# Substitutions in a minibinder against a bacterial transmembrane protein

The target is a bacterial transmembrane protein.

Target sequence: MHCGRIFLHILLALFWSGIACAQDAATVRLGFLVNFARYVEWPEAVLKPENPLKICLAPGDSAMASQFGELVKQTVHGRAIQVKQAVRPSDAGGCQVLYLPSELPTSSVGAWLDVVAKSGVLTVGEIPDFIEMGGMIGLVSVSGRYRFDINLGMARQADLRISTYVLKLARTVK

Starting binder sequence: SNYTPEERAARAYVQGYLNMNLAPLPEDATPEEIMKELRRLKRMARKGKFGFTKLDQDIFEELIDRKLAEAEAEAAQ

Co-folded model of the target and the binder:
Amino acid sequence: MHCGRIFLHILLALFWSGIACAQDAATVRLGFLVNFARYVEWPEAVLKPENPLKICLAPGDSAMASQFGELVKQTVHGRAIQVKQAVRPSDAGGCQVLYLPSELPTSSVGAWLDVVAKSGVLTVGEIPDFIEMGGMIGLVSVSGRYRFDINLGMARQADLRISTYVLKLARTVK
Amino acid sequence: SNYTPEERAARAYVQGYLNMNLAPLPEDATPEEIMKELRRLKRMARKGKFGFTKLDQDIFEELIDRKLAEAEAEAAQ
Repeated sequence: MHCGRIFLHILLALFWSGIACAQDAATVRLGFLVNFARYVEWPEAVLKPENPLKICLAPGDSAMASQFGELVKQTVHGRAIQVKQAVRPSDAGGCQVLYLPSELPTSSVGAWLDVVAKSGVLTVGEIPDFIEMGGMIGLVSVSGRYRFDINLGMARQADLRISTYVLKLARTVK
Repeated sequence: SNYTPEERAARAYVQGYLNMNLAPLPEDATPEEIMKELRRLKRMARKGKFGFTKLDQDIFEELIDRKLAEAEAEAAQ
């Protein structure tokens, strides 16, 4: 997006811009995950005070997968973060956050959502119509800017409390 | 990039925080509207409204200033 605006200037900028855009995209997704986690409350039965917050990644986004370990350097309100690459839907057990990248086929998204349904897992996806499919937070890129939609009803069914601060910033809350 | 893992993690958080707070801007927001919102967010951060560490604050102001420069350049087109 912004990386491409200087495209006219030189071939070196074009080459460098391509690398920077890939890193920026993964950084953006990781940034949204840690930010959303800071504005969601899990029930104590699901996330005890002494336990780390586990963030899980469904397969398909190799750039994000190569960088997701960086999240362990951060905390959520003093709580340590653990990360896990979930190879299949059954690996999503015990997660507090599950990210479904756009590279997942739409036909497979349901299996991931079904495994974690009502289990106190915050589902975040960059997938068309994600919240209509039963996802909780849909990340959408439009003309180089990010929007997000929230299925508050689904989050409430999982006993998750989403801060009104984040709800105010959403494009759609249903 | 030459950032430490801790600096990369802070940059991811702060960049995501900024993008999340810019999400309400309409798709057709003008550069001037974007600059207005960026300046508002910078003022809020300087007032301590976001609870940033010193590192977070330094990164946030850097990212804001970069986006202001980009918006100013776009306004000149």

Every binding outcome here comes from evaluating a predicted structure, so neither structures nor outcomes are measured.

1. The first mutant changes R to H at position 8, in the binder's first helix, and is predicted to bind more weakly than the start. Binder R8 forms a salt bridge with target E70, whereas H8 makes no lasting contact. Histidine is shorter and mostly uncharged, which probably makes it a poor partner for this glutamate. R8 stays.

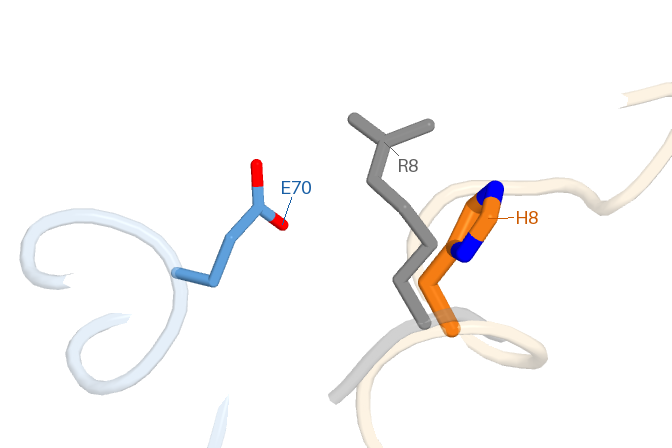
R to H at position 8 beside target E70, with the old side chain gray, the new one orange and target residues blue. Only one of the repeated predictions is pictured each time, with dashes for its possible hydrogen bonds; the text counts only contacts that most of the models share.

2. This mutant combines P to Y at position 5, A to T at position 9 and P to L at position 26. It is predicted to bind far more weakly and is dropped. In the starting binder, P5 and A9 of the first helix rest against target K73, A9 also meets target Q74, and the loop backbone at P26 hydrogen-bonds to target R145. The mutant cannot be placed reliably on the target, so no single substitution can be blamed.

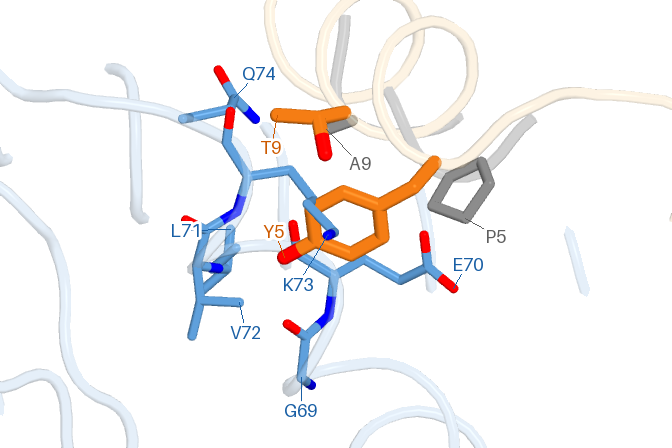
A to T at position 9 and P to Y at position 5, overlaid on the earlier pose near target E70, K73 and Q74.

3. With Y to A at position 13, E to P at position 27 and A to S at position 29, the binder is predicted to bind far more weakly. Its Y13, in the first helix, lies against target V34, N35 and R38, while its loop residues E27 and A29 sit by target R145. Removing the large ring is a plausible cause, but with three substitutions and no dependable model of the complex, that remains a guess. The start is retained.

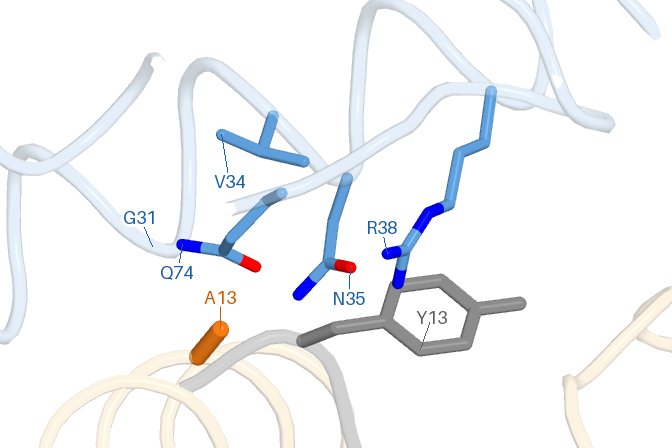
Y to A at position 13, with target V34, N35 and R38.

4. A single substitution, P to G at position 24, gives a mutant that is predicted to bind more tightly. At the end of the first helix, binder P24 presses on target L169, which glycine only grazes. The neighboring contacts rearrange: the backbones of binder L22 and L25 gain hydrogen bonds to target R145, while those from L25 to target R147 and E27 to target R145 disappear, as does the contact of binder P5 with target K73. Glycine's flexibility may let this segment settle better along the target strand. This becomes the best design so far.

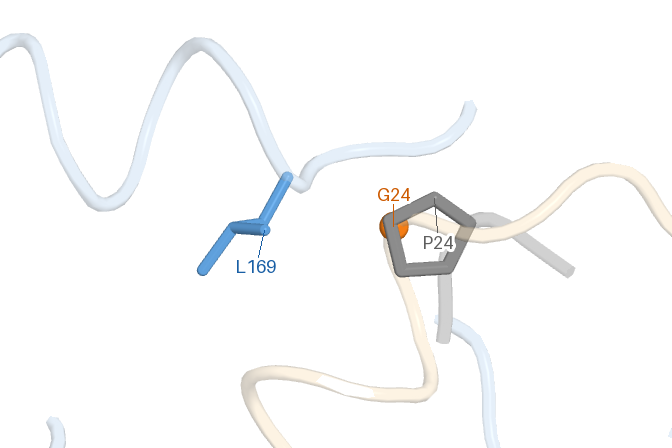
P to G at position 24, next to target L169.

5. Next come T to S at position 53, in a loop, and K to D at position 54 and A to E at position 75, both in the third helix. Predicted binding is essentially unchanged. None of these positions holds a contact with the target before or after, which likely explains the indifference. Binder L25 regains its backbone hydrogen bond to target R147, but the substitutions are not kept.

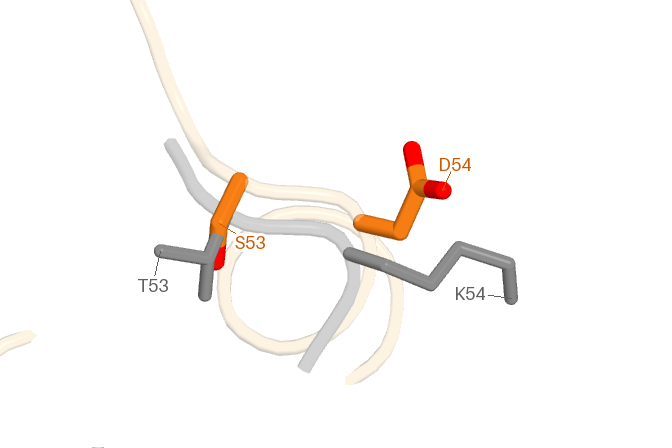
T to S at position 53 and K to D at position 54, with no target residue near enough to draw.

6. The mutant carrying Y to R at position 17, A to G at position 23 and E to D at position 27 is predicted to bind about as tightly as the best design so far. In the binder's first helix, R17 trades tyrosine's hydrogen bond with target Y165 for bonds to N35 and Y39, but brings its positive charge near target R38. Binder G23 loses the packing against target F148, and D27 keeps a salt bridge to target R147 while losing the one to R171. Gains and losses may cancel, and nothing is carried forward.

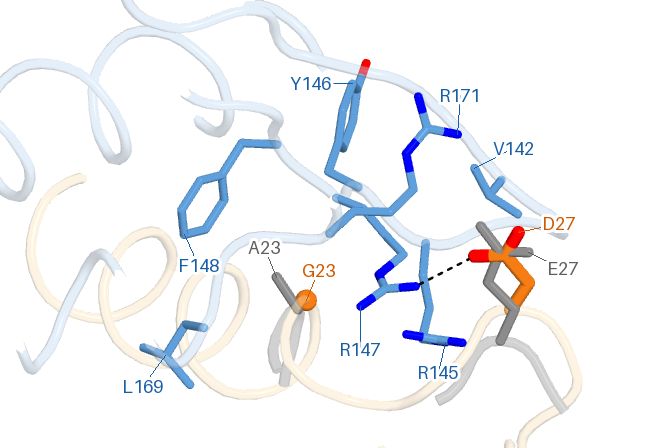
E to D at position 27 and A to G at position 23, with target V142, R147, F148 and R171.

7. Pairing Y to A at position 17 with A to T at position 23 yields a binder predicted to bind more weakly. Its A17 gives up target Y39 and Y165 and only brushes N35. Its T23 preserves alanine's contacts and adds a hydrogen bond to the backbone of target L169. The cost could come from the missing ring or from fitting a branched threonine into the helix, and this mutant cannot separate the two. It is set aside.

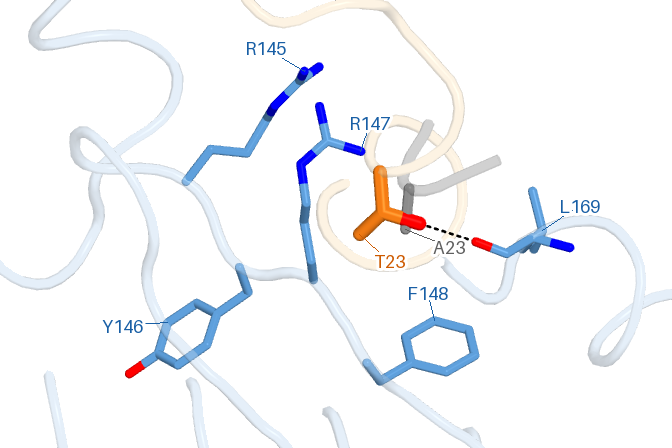
A to T at position 23, among target R147, F148 and L169.

8. When A to E at position 23 is made alone, the binder is predicted to bind far more weakly. Binder A23 tucks its methyl group against target F148 while its backbone hydrogen-bonds to target R147. With glutamate, no convincing bound arrangement emerges. A long, charged side chain probably cannot fit this close, hydrophobic spot, and A23 stays.

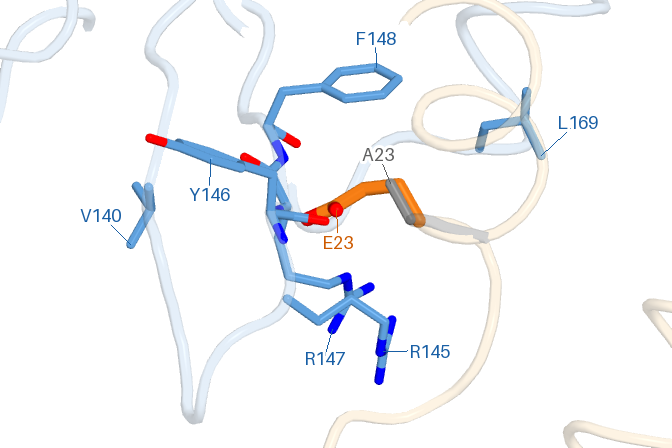
A to E at position 23, overlaid on the earlier pose near target R147, F148 and L169.

9. This mutant has Y to F at position 13, Y to A at position 17 and M to K at position 44, and it is predicted to bind more tightly. Binder F13 loses the hydrogen bond to target R38 but still lies against V34, N35 and R38, and now Q74 too. Binder A17 gives up the hydrogen bond to target Y165, while K44 in the second helix supplies one where methionine made no stable contact. That replacement may offset the loss at position 17, though no substitution can be credited alone. All three enter the best design so far.

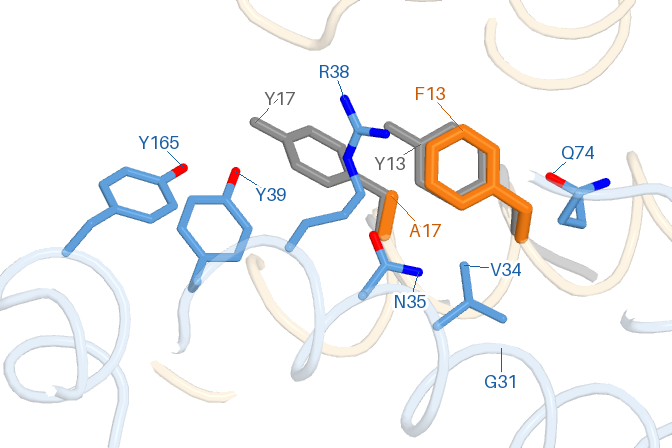
Y to F at position 13 and Y to A at position 17, with target V34, N35, R38, Y39, Q74 and Y165.

10. After R to V at position 8 and E to R at position 27, the binder is predicted to bind far more weakly. Its placement is too uncertain to read contacts from. Valine cannot reproduce the salt bridge from binder R8 to target E70, and arginine at position 27 would put a positive charge near target R145 and R147. Either could be damaging, and neither is kept.

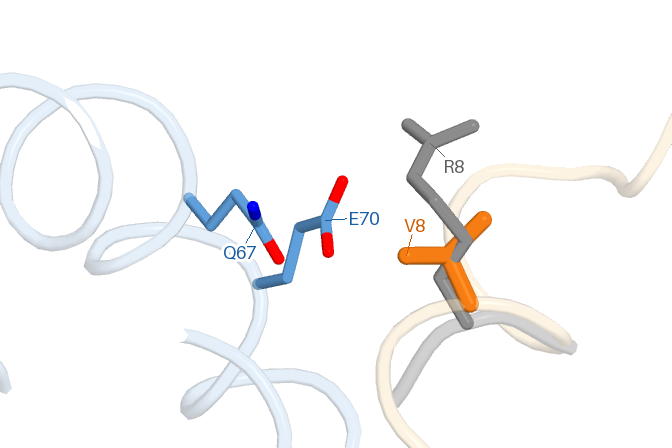
R to V at position 8, overlaid on the earlier pose beside target Q67 and E70.

11. Combining A to I at position 12 with I to A at position 64 gives a mutant predicted to bind more tightly. In the first helix, binder A12 hardly reaches target T27 and G31, whereas I12 nestles against T27, L30 and E70. Binder E27 also gains a salt bridge to target R171. Position 64, in the third helix, stays out of the interface, so better hydrophobic filling at position 12 is the likelier explanation, although it is not tested alone. Both substitutions are carried forward.

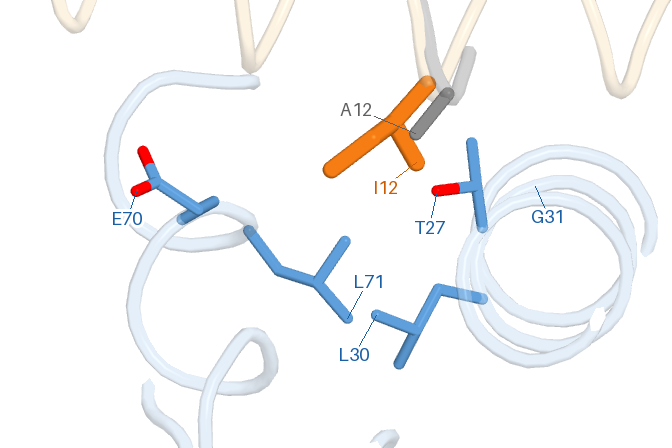
A to I at position 12, with target T27, L30 and E70.

12. With A to F at position 17 and K to E at position 44, predicted binding holds level. Binder F17 only skims target N35, Y39 and Y165, and E44 loses lysine's hydrogen bond to Y165. Binder N21 now leans on that same tyrosine, perhaps compensating. The best design so far keeps A17 and K44.

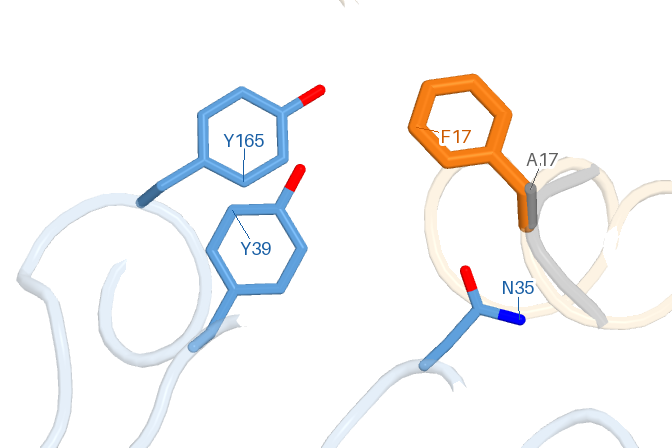
A to F at position 17, near target N35, Y39 and Y165.

13. Here the substitutions are A to L at position 9, P to L at position 26 and K to L at position 44. The mutant is predicted to bind about equally well and is not adopted. Binder L9 contacts target Q74 and V76 in place of K73 and Q74, while binder R8 exchanges its salt bridge with target E70 for a hydrogen bond to Q67. Binder L44 loses target Y165. The hydrogen bond from position 26 to target R145 survives, presumably because it uses the binder's backbone.

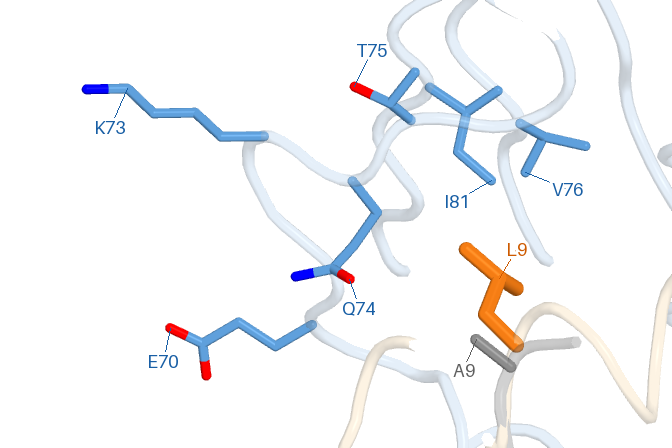
A to L at position 9, with target K73, Q74 and V76.

14. Making A to S at position 9 and L to Y at position 22, both in the first helix, leaves predicted binding much the same. Binder S9 adds hydrogen bonds to target Q74 and the backbone of E70, and binder Y22 lays its side chain against target R145. Meanwhile, the binder's loop loses the hydrogen bond from L25 to target R147 and the salt bridge from E27 to target R171. The exchange appears even, and the best design so far stands.

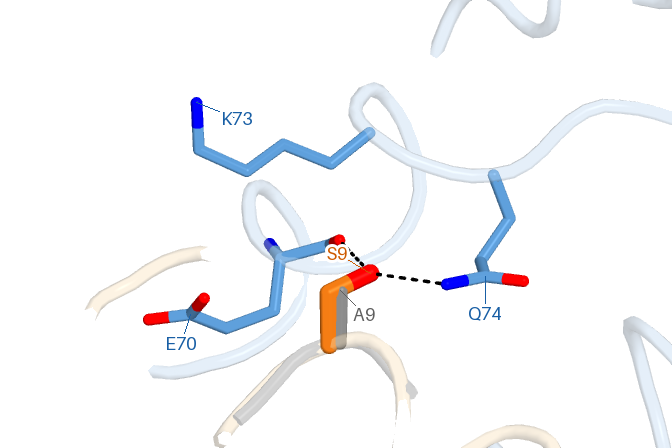
A to S at position 9, beside target E70, K73 and Q74.

15. A mutant with A to Q at position 9, I to Y at position 12 and A to Q at position 17 is predicted to bind far more weakly. Yet binder Q9 still meets target K73 and Q74, Y12 adds a hydrogen bond to target Q67, and Q17 bonds to target Y39 and Y165. Binder F13 does lose target Q74, and K44 loses target Y165. Three larger side chains may crowd the helix face, but the contacts do not explain so large a drop. The mutant is discarded.

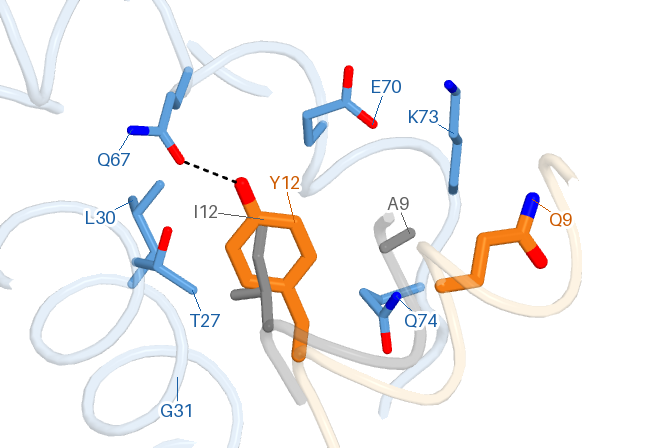
I to Y at position 12 and A to Q at position 9, with target T27, L30, Q67, E70, K73 and Q74.

16. Given E to L at position 27 and F to A at position 50, both in loops, the binder is predicted to bind more weakly. Its L27 still touches target V142 but cannot form the salt bridge to R171, and its L25 loses the backbone bond to target R147. Binder A50 also lacks phenylalanine's glancing contact with target Y165. Losing the negative charge is a reasonable explanation, though removing the ring may contribute. Neither substitution is retained.

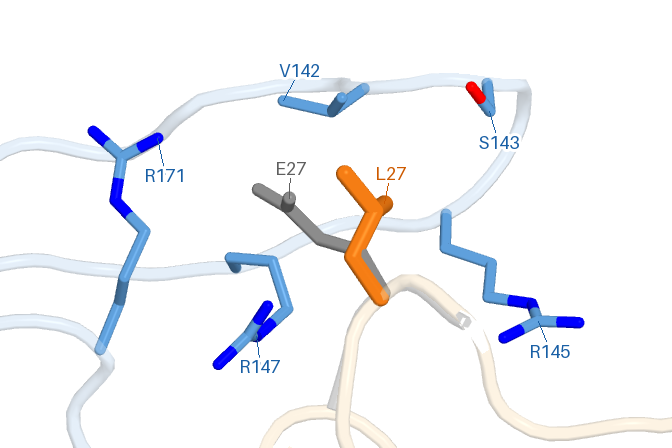
E to L at position 27, among target V142, R145, R147 and R171.

17. The mutant with I to V at position 12 and F to V at position 50 is predicted to bind more weakly. Binder V12 keeps target L30 but no longer reaches T27 or E70. Binder V50 makes no lasting contact, and K44 loses its hydrogen bond to target Y165. Valine may be too short at position 12, or binder F50 may help organize the region around target Y165. Both I12 and F50 stay.

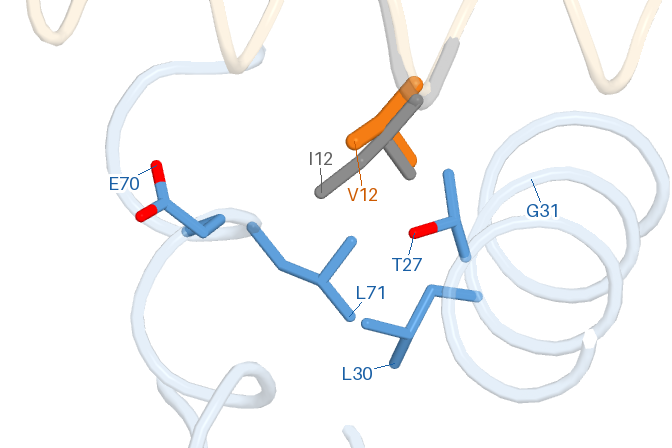
I to V at position 12, with target T27, L30 and E70.

The best design overall is mutant 11, which is predicted to bind far more tightly than the start. It carries A to I at position 12, Y to F at position 13, Y to A at position 17, P to G at position 24, M to K at position 44 and I to A at position 64.

Final sequence: SNYTPEERAARIFVQGALNMNLAGLPEDATPEEIMKELRRLKRKARKGKFGFTKLDQDIFEELADRKLAEAEAEAAQ

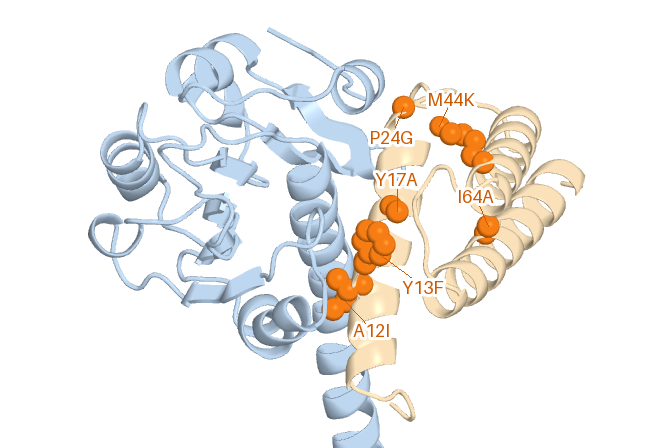
The whole final complex, with the target pale blue, the binder pale orange and side chains that differ from the start as orange spheres.

For this target, the predictions favor a binder whose first helix presents a well-fitted hydrophobic face. That means isoleucine at position 12 against target T27 and L30, an aromatic ring at position 13 against target V34, N35 and R38, and a small residue at position 23 beside target F148. Binder M20, never varied, sits among target F32, F36, Y39, F148 and L169. Glycine is preferred to proline at position 24, where the surrounding binder backbone hydrogen-bonds to target R145 and R147.

At the edges, the predictions favor complementary charges: arginine at binder position 8 for target E70, and an acidic residue at position 27 for target R147 and R171. Binder positions 9, 17 and 44 accept several side chains. The clearest things to avoid are glutamate at position 23 and histidine at position 8. Combined substitutions also argue against removing or reversing the charge at position 27, shrinking the side chains at positions 12, 13 or 50, and enlarging those at positions 9, 12 and 17 together.